# Reading a minibinder's interface with an ArsR family transcriptional regulator

The surface this binder covers on its target, an ArsR family transcriptional regulator, consists of an exposed strand edge and neighbouring helices that mix hydrophobic and charged side chains. The 63-residue minibinder pairs its first strand with that edge and lays its helix alongside.

Target sequence: MTDDEDQEVLALLDDEYARRILIAASEEPMSVDRLTERCDASPPTIYRRIERLADQGFLDEYQELDPDGHHYKTYSTRLERVAIEIAEGSMEMDVYRRDEDPADRFTRLFEDL

Starting binder: MRLRVDIRFRPGRLILYPVLRSRGRTVRRVAIIYADGPDDPEAAAEAEAIFSEPIRFLRAFAS

In silico complex, binder last:
Amino acid sequence: MTDDEDQEVLALLDDEYARRILIAASEEPMSVDRLTERCDASPPTIYRRIERLADQGFLDEYQELDPDGHHYKTYSTRLERVAIEIAEGSMEMDVYRRDEDPADRFTRLFEDL
Amino acid sequence: MRLRVDIRFRPGRLILYPVLRSRGRTVRRVAIIYADGPDDPEAAAEAEAIFSEPIRFLRAFAS
């Protein structure tokens, strides 16, 4: 349940490709082709990480239209913060995901909140 | 003994704030990892190690 989700989040944070996807897609929405180039990885490697990241709600998916009229998908990082504390032999994890309403946008500008 | 790890994702970078409290003392560190990383391979490897060590500790603790 929650313990399984915590273990998957930590595994993704420890995964070099998952981290690189999250960082790159936080700059701007990214297609798989662009992520493959940015991460110097194979398409299956990128697809597997995108699936796991999306399952955790860490990516938003957008449908785009190319100049030939064909649709393709881009991804943008939704994960904003992970806070983990170990105290008295237990671990607590809090995960914060992006919300784009104006209040959340202003809160993001003041990270010390 | 307490360990706190705060990881923040910002456009094009990831910021890590490990905080260790022991014997009434607080130690804070900041590590920043960029999408492209440093040009110097040794600097890039060190940044990755600084980030990975706290995470691997947390994974071992949780397992």

All structures and outcomes here come from computation rather than measurement. Each mutant carries one substitution in the parent, the best binder so far, and replaces that parent only if predicted to bind better.

## The binder's sheet and helix

Problem: Could you say whether S22->Y is a favourable change for binding?

Solution: It is predicted to be neutral, so the parent stays. Neither side chain makes lasting contact with the target from this spot on the second strand.

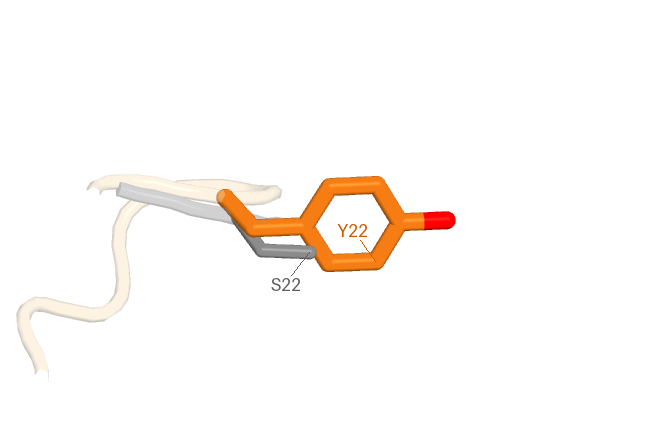
S22->Y, with the old side chain gray and the new one orange; target residues, blue in close-ups, are too distant to be drawn. Only one of the repeated predictions is pictured each time, with dashes for its possible hydrogen bonds; the text counts only contacts that most of the models share.

Problem: Would the F61->L mutant bind better or worse than the parent?

Solution: About the same, by prediction, and F61 stays. This helix phenylalanine lies against target I86, G89, S90 and M91. Leucine keeps only I86, suggesting that the other contacts are dispensable.

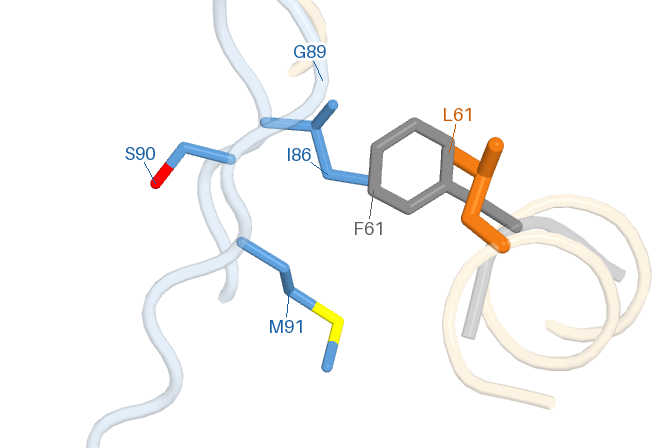
F61->L beside target I86, G89, S90 and M91.

Problem: What is your call on F51->Y: keep, cut or indifferent?

Solution: Keep; predicted binding improves greatly, and this mutant becomes the parent. In the binder's helix, phenylalanine rests on target R19. Tyrosine preserves that contact, adds packing against target L13 and hydrogen-bonds to the L13 backbone. The side chains differ by one hydroxyl, which probably anchors the ring.

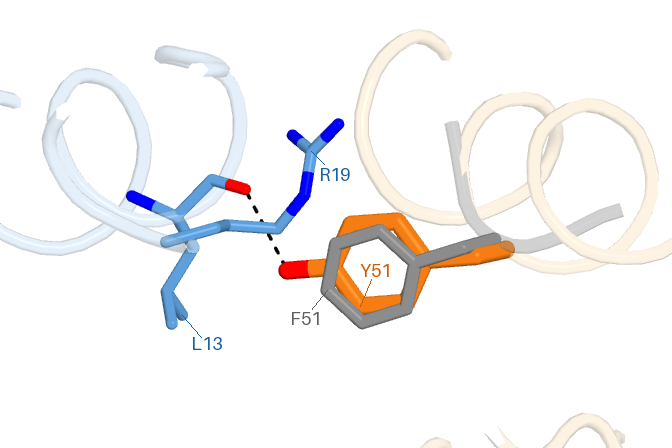
F51->Y beside target L13 and R19.

Problem: Is Y51->K affinity-enhancing, affinity-reducing or neutral?

Solution: It is predicted to be strongly affinity-reducing, so Y51 stays. The mutant cannot be placed reliably on the target, leaving its contacts unknown. A flexible, positive lysine plausibly makes a poor replacement for a ring lying against target L13 and the positive R19.

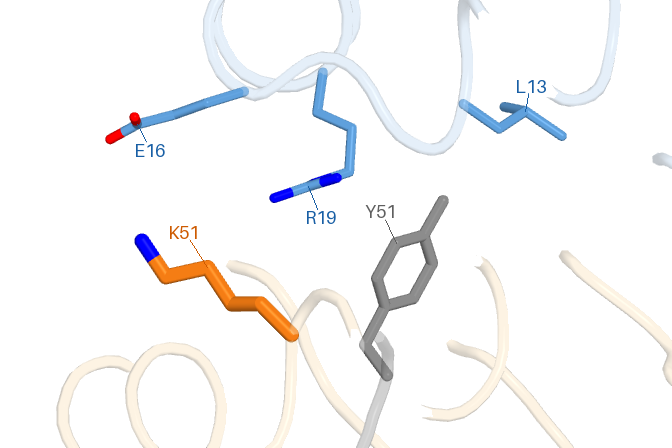
Y51->K with target L13, E16 and R19.

Problem: Would you call I33->T favourable?

Solution: It is computed to be neither favourable nor harmful, and I33 stays. This third-strand isoleucine leans on target I23, which the smaller threonine only grazes. Binder A35 also loses I23, but binder Y34 picks up target R20 and I23, perhaps compensating.

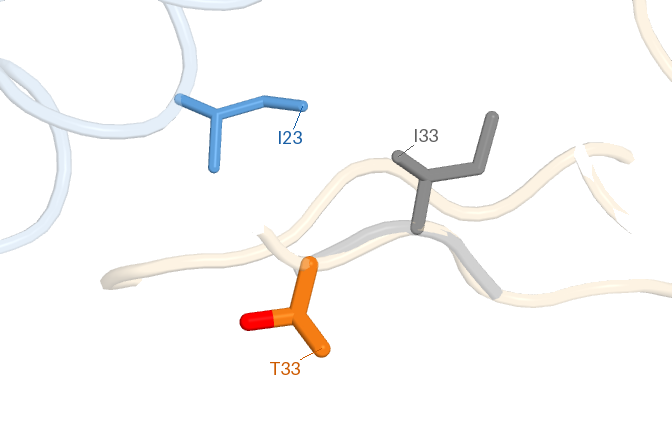
I33->T beside target I23.

## Near the binder's termini

Problem: Does A62->E bind better or worse than the parent?

Solution: Worse, in the prediction, so A62 stays. At the helix's end, alanine has a backbone hydrogen bond to target Q7. Glutamate touches target Q7 and M91 but loses that bond and approaches target D3 and D6. Repulsion between the acids is a likely cost.

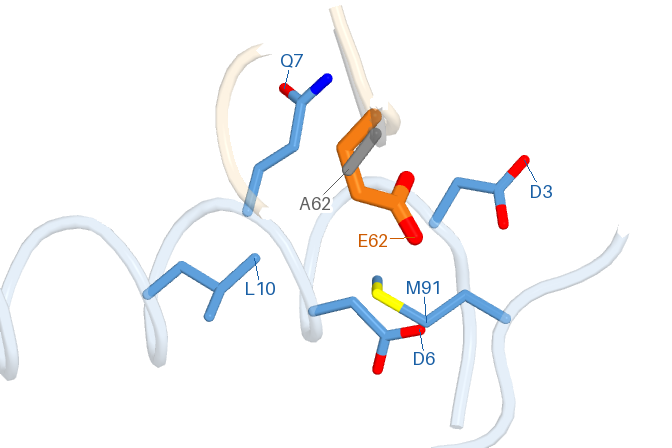
A62->E among target D3, D6, Q7, L10 and M91.

Problem: Keep, cut or indifferent for L3->K?

Solution: Cut; modelled binding worsens. Both residues pair with target I86 through the first strand's backbone, but only leucine also packs against it. Binder R4 gains a salt bridge to target E85, apparently too little to repay the lost hydrophobic contact.

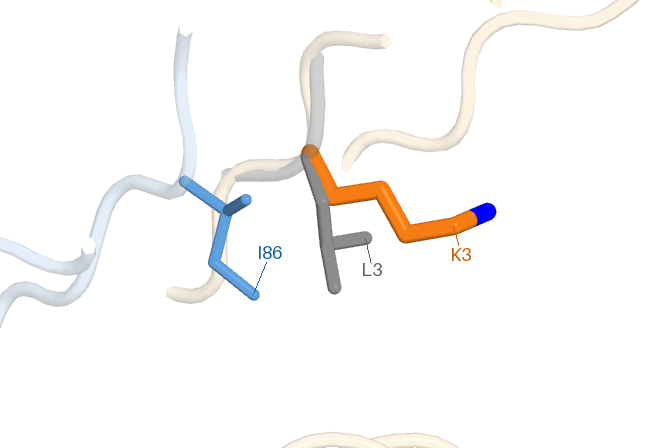
L3->K beside target I86.

## The helix face and positions off the interface

Problem: How would you classify the effect of Y51->L on affinity?

Solution: Strongly affinity-reducing, as modelled, so tyrosine remains. Leucine still meets target R19 but gives up both the packing and the hydrogen bond with target L13. Since phenylalanine also falls well short, hydrophobic bulk alone seems insufficient here.

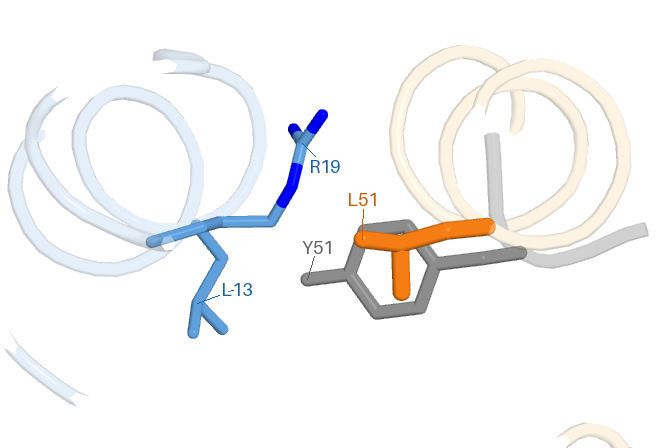
Y51->L beside target L13 and R19.

Problem: Could you say whether S22->Y is favourable in the current parent?

Solution: Yes, it is predicted to be favourable, and Y22 joins Y51 in the parent. Position 22 has no lasting target contact before or after, although binder A35 gains a backbone hydrogen bond to target R20. Any benefit is presumably indirect, and the contacts do not explain why the same substitution is neutral in the starting binder.

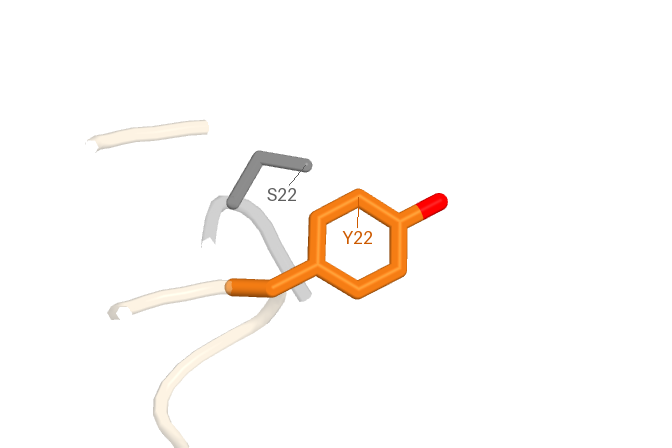
S22->Y, with no target residue near enough to be drawn.

Problem: Would P54->T bind better or worse than the parent?

Solution: Better, by prediction, and T54 is carried forward. Neither residue consistently touches the target. Proline lacks the backbone amide hydrogen that helices use for bonding, so threonine may steady this helix. Elsewhere, binder L3 and D6 gain packing against target I86 and R81 respectively, while binder A35 loses target R20 and A24.

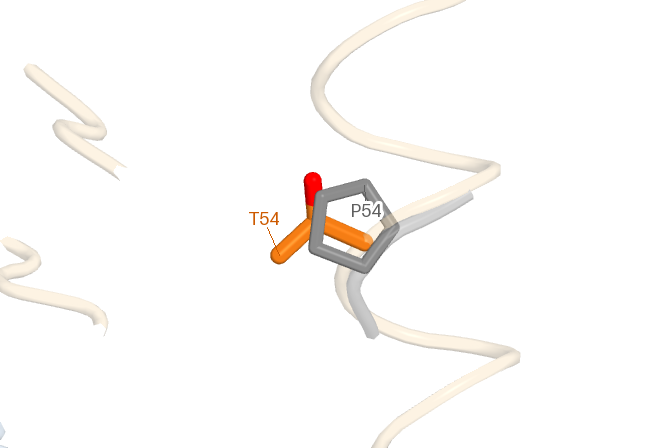
P54->T, with no target residue near enough to be drawn.

Problem: What is your call on F61->Q: keep, cut or indifferent?

Solution: Indifferent; predicted binding is flat, and F61 stays. Like leucine, glutamine retains target I86 and lets go of G89, S90 and M91. Even a polar side chain appears acceptable here.

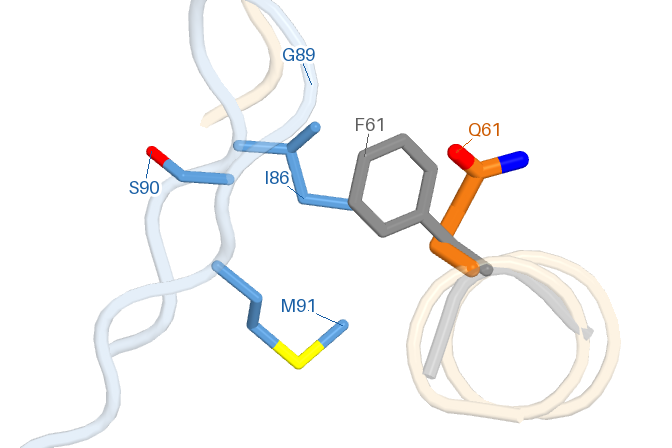
F61->Q beside target I86, G89, S90 and M91.

Problem: Is R59->L affinity-enhancing, affinity-reducing or neutral?

Solution: It is computed to be neutral, leaving the parent unchanged. The helix arginine lies across target L10, A11 and D14 and forms a salt bridge with D14. Leucine keeps only the packing with L10 and D14. The bridge may be worth little, as is common when water competes for the charges.

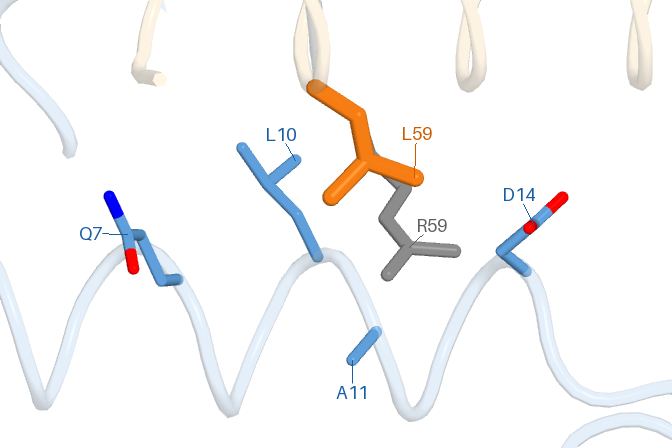
R59->L with target Q7, L10, A11 and D14.

Problem: Would you call I55->V favourable?

Solution: The prediction is neutral, so I55 stays. Valine is one carbon smaller yet still reaches target L13 and D14, which probably explains the tolerance. Binder R56 loses its salt bridge to target D14 without evident cost.

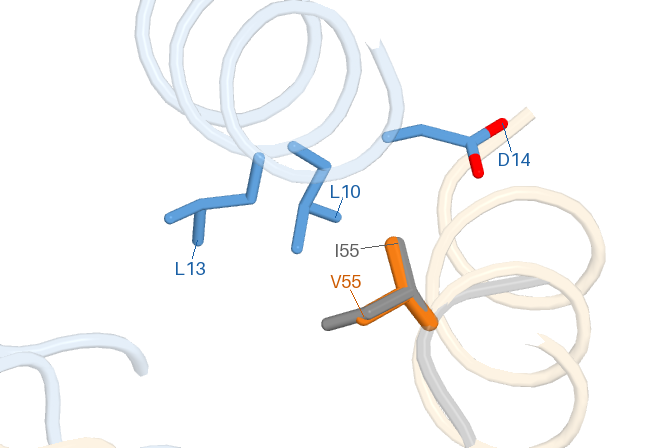
I55->V beside target L10, L13 and D14.

## The loop and packing around the target's helices

Problem: Does P11->G bind better or worse than the parent?

Solution: Neither; expected binding is about the same, and P11 stays. The loop proline only brushes target S26 and E27. Glycine forms a hydrogen bond with S26, backbone to backbone, while binder R10 loses its own bond to that residue, so the trade may cancel out.

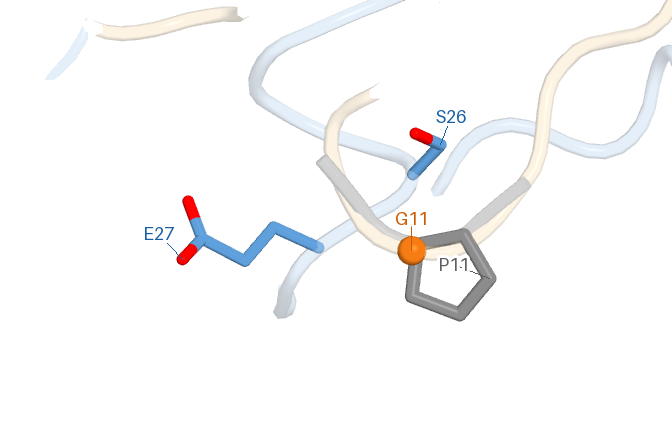
P11->G beside target S26 and E27.

Problem: Keep, cut or indifferent for L58->P?

Solution: Cut; predicted binding worsens greatly. Proline touches target L10, I84 and I86 just as leucine does, and only binder A62's contact with target M91 disappears. The contacts hardly explain so large a drop; more likely, proline distorts the binder's helix.

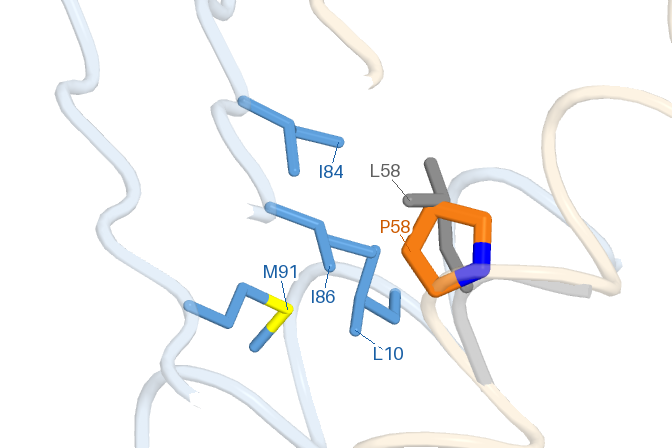
L58->P among target L10, I84, I86 and M91.

Problem: How would you classify the effect of I33->E on affinity?

Solution: Strongly affinity-reducing, by prediction, so I33 stays. Isoleucine rests against target R19 and I23, whereas glutamate scarcely reaches I23. Threonine loosens the I23 contact harmlessly in an earlier parent, so the likelier problem is placing a charge beside a hydrophobic patch.

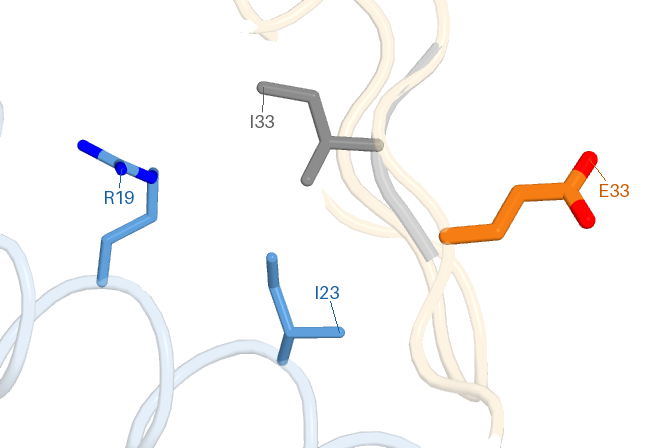
I33->E beside target R19 and I23.

## What this target wants from a binder

The best design in the series combines F51->Y, S22->Y and P54->T. It is predicted to bind far better than the start, with a confidently modelled interface.

Final binder: MRLRVDIRFRPGRLILYPVLRYRGRTVRRVAIIYADGPDDPEAAAEAEAIYSETIRFLRAFAS

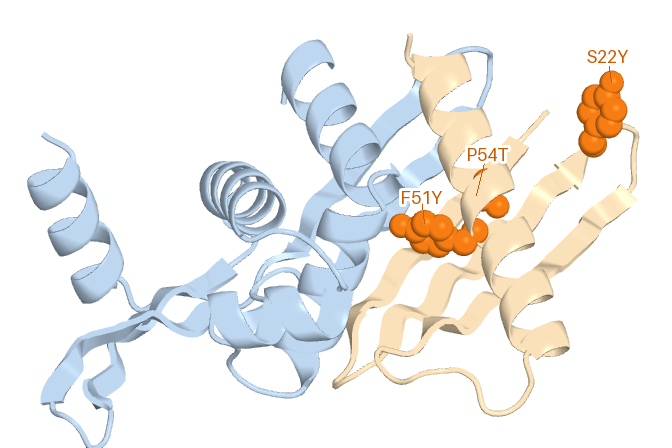
The final complex, with the target pale blue, the binder pale orange and the side chains that differ from the start as orange spheres.

The predictions favour a binder whose first strand pairs, through L3, V5, I7 and F9, with the backbone of target I86, I84, V82 and E80. Among the binder side chains tested, the clearest preference is tyrosine at 51, with its ring against target L13 and R19 and its hydroxyl on the L13 backbone. Leucine is favoured at binder positions 3 and 58, against the target's hydrophobic strand residues. Tyrosine at 22 and threonine at 54 appear to help indirectly, the former only in a parent carrying Y51.

Taken one at a time, several other binder residues are tolerated: glycine at 11, threonine at 33, valine at 55, leucine at 59, and leucine or glutamine at 61. The predictions argue against lysine at 3, glutamate at 33 or 62, proline at helix positions 54 and 58, and phenylalanine, leucine or lysine at 51.